The target is the bacterial phosphocarrier protein HPr.

Target sequence: MDVVQNLKIMNKLGLHARAAAKIVELANSHRSKLYLKKDGHEVDGDSILSILTLACPRGSEVQARIVGEDSEQFMLALQDLFERRFGEHQ

Starting nanobody, numbered sequentially along its chain: ELQLVESGGGLVQAGGSLTVSCAASGFTFSDYLMHWSRQAPGKERELVATISRSGRTAYADTVKGRFTISRDNAKNTLYLQMNSLKPEDTAMYYCARLDRDRPRASYWGQGTQVTVSG

The predicted pose of the binder on its target:
């Protein structure tokens, strides 16, 4: 039901607007709700602007919390997106 | 051109087993996260099982412990082994690929019907 995972930012530019947009697009393809948390601040994962307020450069960790019926599948896809560095070569 | 072709569906008695498969072509299969979805009459499409590029898996609660997703990257084929089938598993089963650049845009096959009687 709820799944929680720490995810590491490995792309050179960090969690910038294009990376945030890919997270939002992934969230829109699932029924579960995504929350991202860093340094005690938690934001909705379905808003690019909200995600950008986390200020996550390369090397940061962010906690993902996913709530809903497809939460395990969503988390697996989110982990894959982070591991692919959001499709960026660096 | 991208194609996903599901097969292996059929009629099975409750408690039985069935494997469905999906032949993929027109893309580099090993580069993509893949999933099975299903849709029963009058119901919304439901995400059933997901497998990552590296082989990690996740399942809907309704099928966990009974269904196993797997992939054979050498044959460009996705599988769903379904055990302990129940009448509520009756649905059209779809193989799907998540688009890497636009995750909301998935590509789906035409589906294979699984009917569980009894």
């Amino acid at each position: 039901m709820d799944v929680v995972q720490n995810l590491k930012i490995m792309n050179k530019l960090g969690l910038h607007a294009r990376a945030a947009a890919k997270i939002v697009e992934l969230a829109n393809s699932h029924r579960s709700k995504l929350y991202l948390k860093k340094d005690g601040h938690e934001v909705d994962g379905d808003s690019i602007l909200s995600i950008l307020t986390l200020a996550c450069p390369r090397g940061s960790e962010v906690q993902a919390r996913i709530v809903g019926e497809d939460s395990e599948q969503f988390m697996l896809a989110l982990q894959d997106l982070f591991e692919r560095r959001f499709g960026e070569h660096q | 051109e991208l194609q996903l072709v599901e097969s292996g569906g059929g009629l099975v008695q409750a408690g039985g087993s069935l494997t469905v498969s999906c032949a993929a072509s027109g893309f580099t299969f090993s580069d993509y996260l893949m999933h099975w979805s299903r849709q029963a009459p009058g119901k919304e499409r439901e995400l059933v099982a997901t497998i990552s590029r590296s082989g990690r898996t996740a399942y809907a609660d309704t099928v966990k412990g009974r269904f196993t997703i797997s992939r054979d990257n050498a044959k460009n084929t996705l599988y769903l082994q379904m055990n302990s089938l129940k009448p509520e598993d009756t649905a059209m089963y779809y193989c799907a690929r998540l688009d890497r650049d636009r995750p909301r845009a998935s590509y789906w096959g035409q589906g294979t019907q699984v009917t569980v009687s009894g």

All structures and outcomes here are computed rather than measured, with each effect judged by comparing predicted interfaces.

## Variant 1: L33M/P103M

Placing methionines in the binder's CDR1 and CDR3 with L33M/P103M is predicted to be tolerated, and the rank is about unchanged. M33 lies against target L76, A77 and D80, just as the leucine does. M103 leaves the proline's place beside target E25 and L26 and meets A77 instead.

The binder shifts as a whole, losing the salt bridge from its E44 to target R31 and forming one from its R102 to target E25. These exchanges appear to cancel, and the starting design remains the baseline.

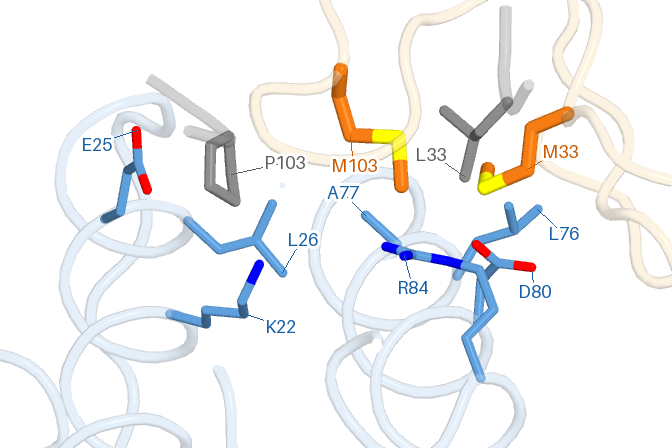
L33M/P103M near target E25, L26, L76, A77 and D80, with old side chains in gray, new ones in orange and target residues in blue. In every panel, a dashed line is a polar contact in that particular model; the discussion ignores those that don't recur across predictions.

## Variant 2: S52N

With S52N in CDR2, predicted affinity is essentially the same. Serine and asparagine both rest against target L76, so there seems to be room for a slightly larger polar group. Binder A49 and T50 gain hydrogen bonds to target Q73, while binder R56 loses its salt bridge to target E83. The mutation is not carried forward.

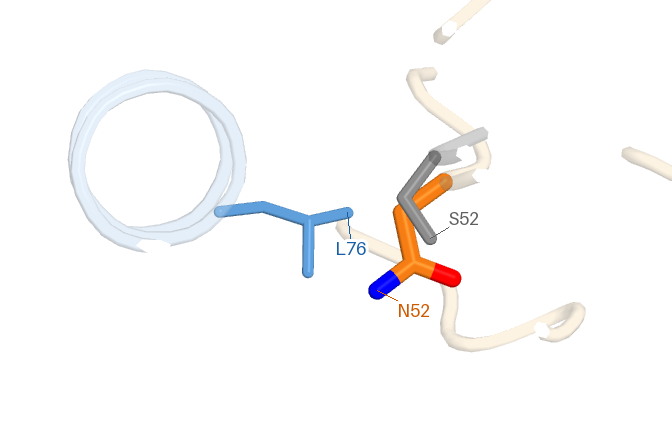
S52N beside target L76.

## Variant 3: R56N/R104K

R56N/R104K replaces an arginine in each of CDR2 and CDR3 and ranks level with the baseline. N56 gives up the salt bridge to target E83 and only grazes L76. K104 loses the arginine's contact with target N28 and finds no lasting partner. Either these arginines contribute little, or new hydrogen bonds from binder A49 and T50 to target Q73 make up for them. The baseline stays.

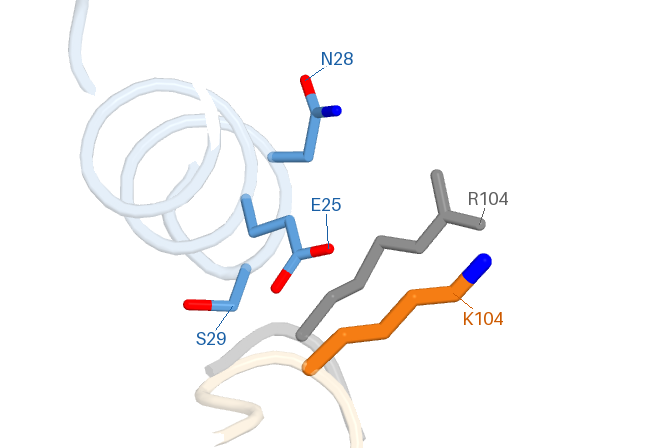
R104K with target E25, N28 and S29.

## Variant 4: L33Y/R104K

The combination L33Y/R104K ranks far lower. Binder L33 normally sits against a target helix at L76, A77 and D80, but this variant cannot be placed reliably, so its new contacts are unknown. Since R104K is tolerated in variant 3, suspicion falls on the tyrosine, whose rigid ring may not fit where leucine and flexible methionine do. Neither mutation is kept.

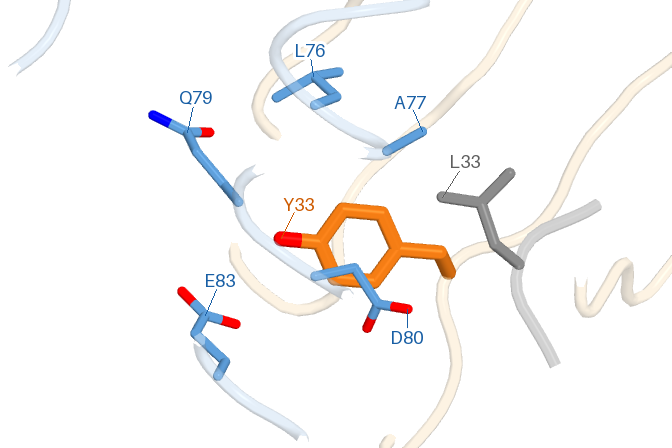
L33Y with target L76, A77, Q79, D80 and E83.

## Variant 5: Y59I/R104I

Predicted affinity is lower with Y59I/R104I, and the pair is set aside. In the baseline, binder Y59 only brushes target E72 and Q73, and binder R104 leans on target N28. The variant's position is too uncertain for contacts to explain the loss. Isoleucine may suit these polar surroundings poorly, or Y59 may help to support CDR2.

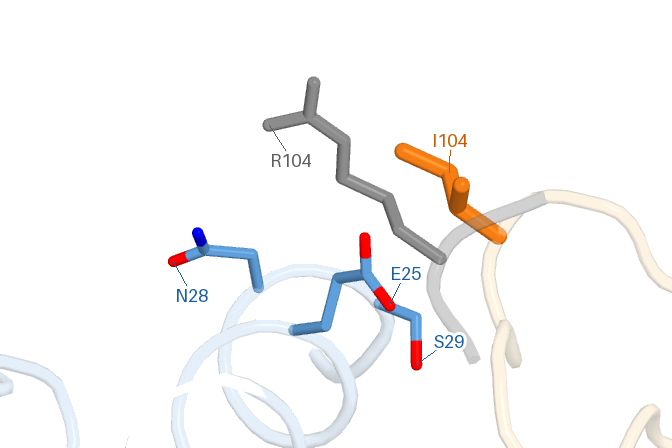
R104I near target E25, N28 and S29.

## Variant 6: L33F/T50L

L33F/T50L is predicted to be severely damaging and is dropped. No dependable binding geometry emerges. Phenylalanine again puts a ring where binder L33 meets target L76, A77 and D80, while T50L removes a hydroxyl and adds bulk beside target Q73. Crowding of the helix and loss of a polar partner for the glutamine are both plausible causes.

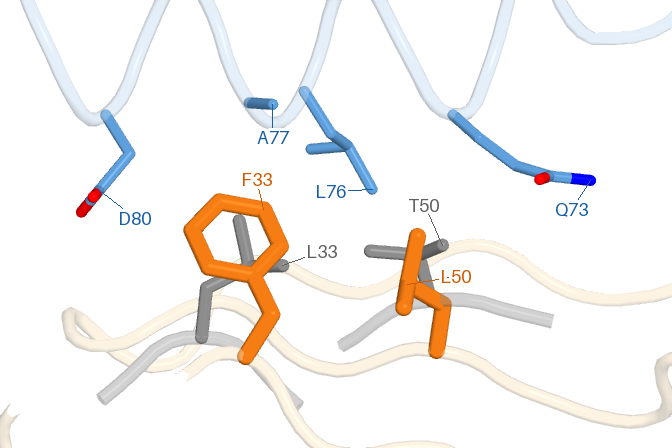
L33F/T50L with target Q73, L76, A77 and D80.

## Variant 7: S52T/P103G

The variant carrying S52T/P103G ranks far below the baseline, which is retained. Threonine adds a branch where binder S52 touches target L76, and glycine removes the proline ring that lies on target E25 and L26. Glycine also loosens the backbone, which could make CDR3 costlier to order. With no trustworthy model of the complex, this remains conjecture.

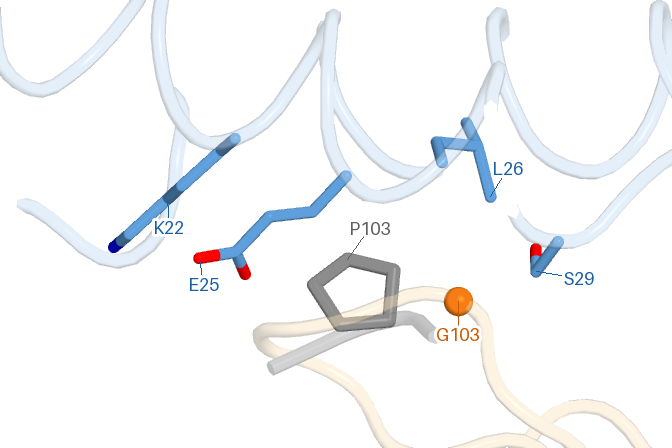
P103G near target K22, E25, L26 and S29.

## Variant 8: L33I/R53Y

With L33I/R53Y, predicted affinity is much lower. Binder R53 forms a salt bridge with target D80, and tyrosine cannot supply that charge, although it would ease repulsion from nearby target R84. Isoleucine at binder position 33 branches closer to the backbone than leucine and may fit the helix differently. The docking is unresolved, so neither mutation can be singled out, and both are discarded.

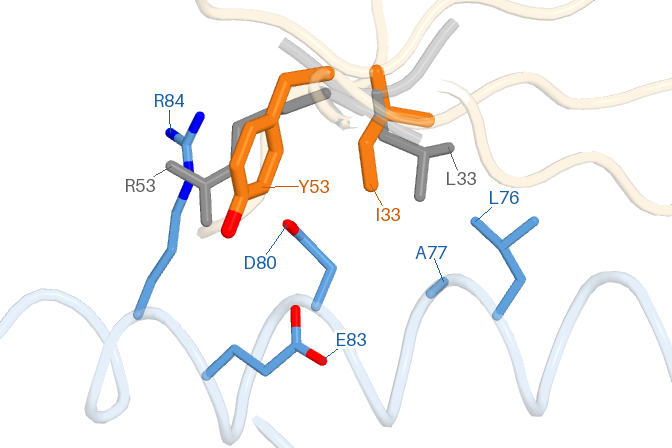
L33I/R53Y with target L76, A77, D80, E83 and R84.

## Variant 9: A58N/R100Y

A58N/R100Y is predicted to be strongly damaging. The small binder residue A58 nestles among target E72, Q73 and L76, where asparagine may be too large. Binder R100 lies against target R84, and the variant's placement is too doubtful to show what tyrosine does there. The baseline is unchanged.

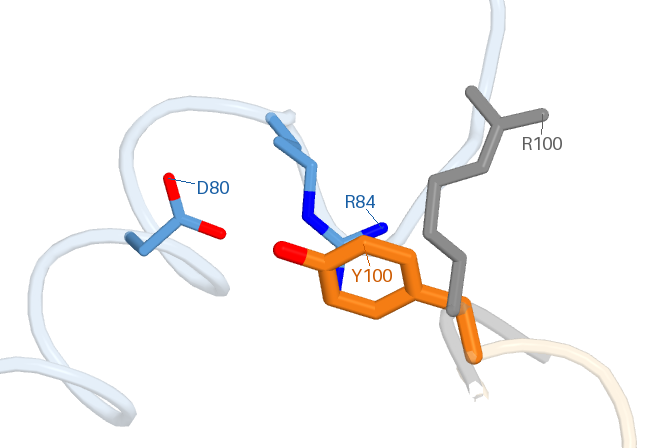
R100Y near target D80 and R84, with the variant superimposed on the baseline's pose.

## Variant 10: A58T/P103Y

Introducing A58T/P103Y gives a design that ranks lower and is not kept. Threonine enlarges the alanine facing target E72, Q73 and L76, and tyrosine replaces the proline beside target E25 and L26. The new contacts cannot be established. Both variants that enlarge binder position 58 lose ground, which suggests limited space, though each also alters CDR3.

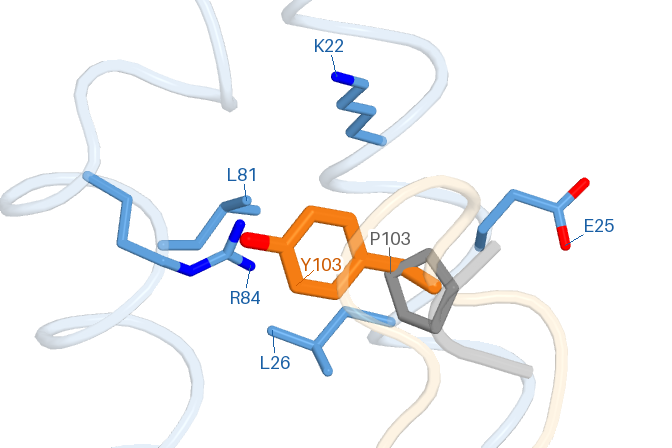
P103Y near target K22, E25, L26, L81 and R84, with the variant superimposed on the baseline's pose.

## Variant 11: R100D/A105F

The CDR3 pair R100D/A105F is predicted to be advantageous and becomes the baseline. Where binder R100 holds a positive side chain against target R84, D100 forms a salt bridge with it. Neither alanine nor phenylalanine at binder position 105 makes a consistent target contact here. The charge reversal is the more evident explanation, but it is not tested alone, and F105 could affect the loop's shape.

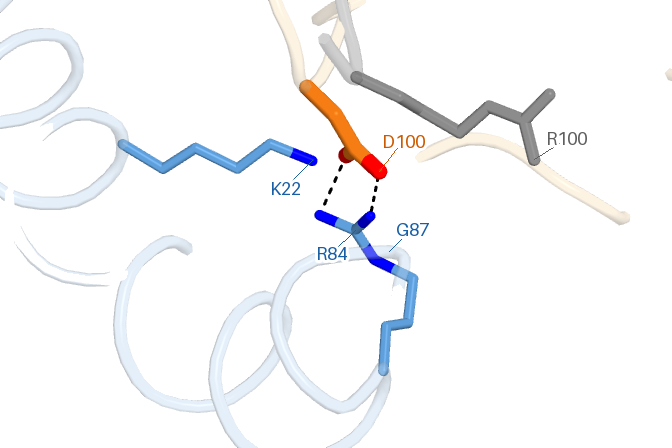
R100D with target K22, R84 and G87.

## Variant 12: R102T

Predicted affinity is higher with the single mutation R102T, which is carried forward. The arginine has no stable partner on the target, whereas the shorter threonine settles against target E25.

The surrounding loop adjusts too. Binder P103 gains contact with target K22, and binder F105 now reaches target S29 and H30, although binder D101 loses a salt bridge to K22. A closer fit along CDR3 appears to outweigh the lost ion pair.

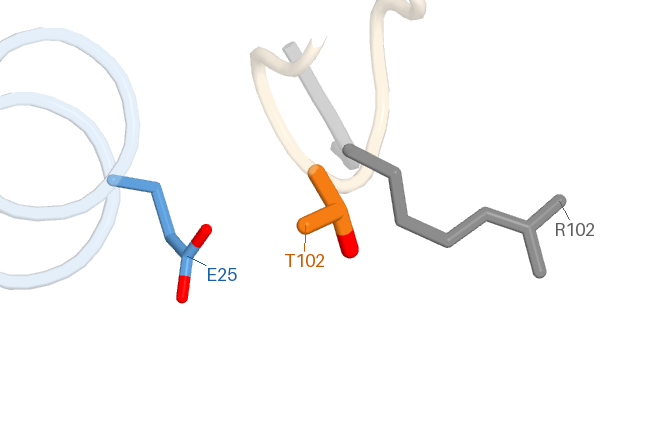
R102T beside target E25.

## Variant 13: S52M/R53T

Changing adjacent CDR2 residues with S52M/R53T yields a variant that ranks far lower. M52 lies against target Q79 and E83 rather than L76. T53 loses the salt bridge to target D80 and scarcely reaches R84, and the binder adopts a different orientation.

As in variant 8, removal of R53 accompanies a large loss, which suggests that its charge helps to anchor CDR2. The long methionine could also displace the loop. Neither mutation is retained.

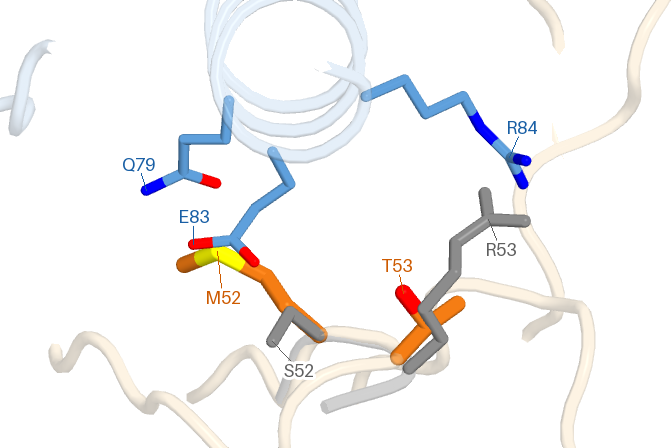
S52M/R53T near target Q79, E83 and R84, with the previous binder superimposed on the new pose.

## Variant 14: S52T/P103L

S52T/P103L is predicted to be tolerated, without a gain that would change the baseline. T52 keeps the contact with target L76. L103 reproduces the proline's contacts with target K22, E25 and L26 and its backbone hydrogen bond to S29. Binder L47 and T102 lose touch with target Q73 and E25, respectively, at no evident net cost.

Tolerance of S52T here makes glycine the likelier cause of the loss in variant 7, although the baseline has changed in between.

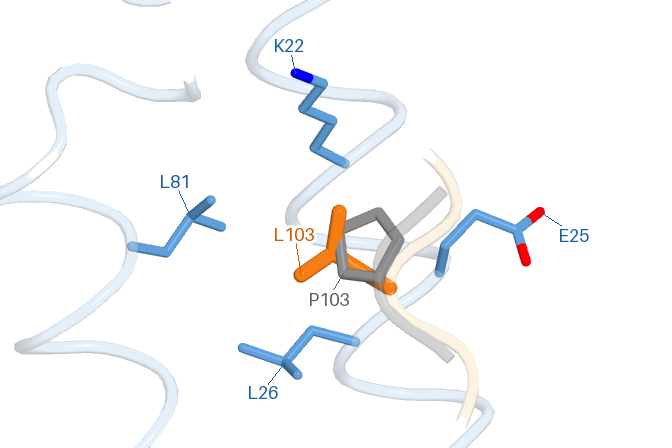
P103L with target K22, E25, L26 and L81.

## Variant 15: R56F/P103W

Two aromatic mutations, R56F/P103W, give a design that ranks higher, and both enter the baseline. F56 only skims target L76, much as the arginine skims L76 and Q79. W103 keeps the contact with target K22 but trades E25, L26 and S29 for D80, L81 and R84. Its broad indole ring is well suited to covering a leucine and the aliphatic stems of charged side chains.

Elsewhere, binder R53 adds a salt bridge to target E83, and binder D31 and D61 gain backbone hydrogen bonds to target R84 and E69, respectively. Binder T102 loses its contact with target E25. The contacts point toward tryptophan as the main contributor, but no variant separates the two mutations.

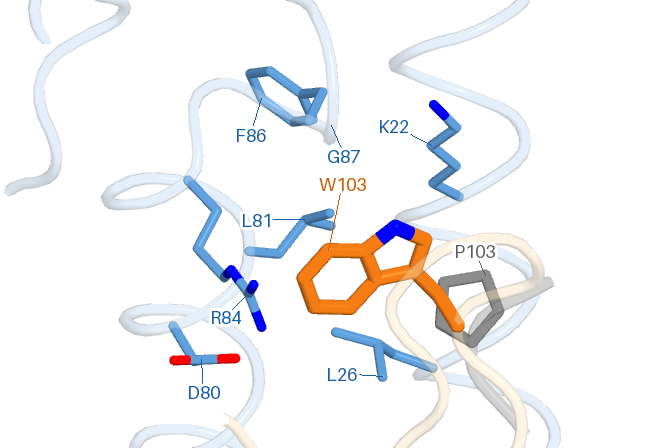
P103W among target K22, L26, D80, L81, R84, F86 and G87.

## Variant 16: R53G/L98V

Predicted affinity is far lower with R53G/L98V, and the baseline stands. Glycine removes the side chain that pairs with target D80 and E83, while valine shortens the one that reaches target L26. The resulting complex cannot be modelled with confidence. The loss agrees with the other replacements of binder R53, though poorer hydrophobic contact at position 98 may share the blame.

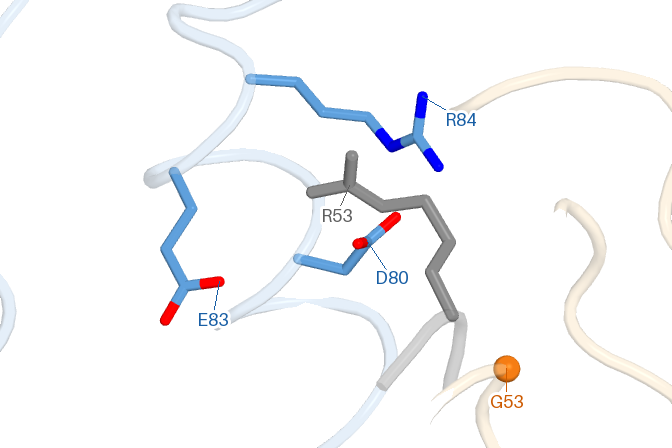
R53G with target D80, E83 and R84.

## The resulting design

The best design overall is variant 15, which carries R56F/R100D/R102T/P103W/A105F relative to the start. It ranks far higher than the starting nanobody, and its interface is predicted with confidence.

Final sequence: ELQLVESGGGLVQAGGSLTVSCAASGFTFSDYLMHWSRQAPGKERELVATISRSGFTAYADTVKGRFTISRDNAKNTLYLQMNSLKPEDTAMYYCARLDDDTWRFSYWGQGTQVTVSG

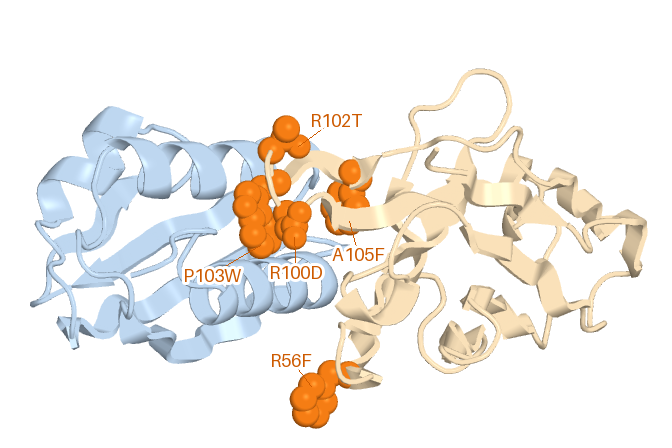
The whole final complex, with the target in pale blue, the binder in pale orange and the side chains that differ from the start as orange spheres.

## What HPr wants from a binder

Along the target helix that runs through E72 to R84, the predictions favor modestly sized binder side chains: leucine or methionine at 33, a small polar residue at 52, alanine at 58, and threonine at 50 to hydrogen-bond with target Q73.

Around this patch they favor complementary charges. Binder R53 pairs with target D80 and E83, and binder D100 with target R84. Binder E44, K64 and R104 add modelled salt bridges to target R31, E72 and E25, respectively, though their individual worth is untested.

In CDR3, the favored arrangement has L98 against target L26, threonine rather than arginine at 102, a broad tryptophan at 103 spanning target K22 and L81, and F105 beside target S29. Binder position 56, in CDR2, appears permissive.

The predictions argue against aromatic or β-branched residues at 33, added bulk at 50 or 58, a long side chain at 52, glycine at 103 and loss of the arginine at 53. Each of these cautions is inferred from paired mutations, and the most consistent are to keep rings out of position 33 and to preserve R53.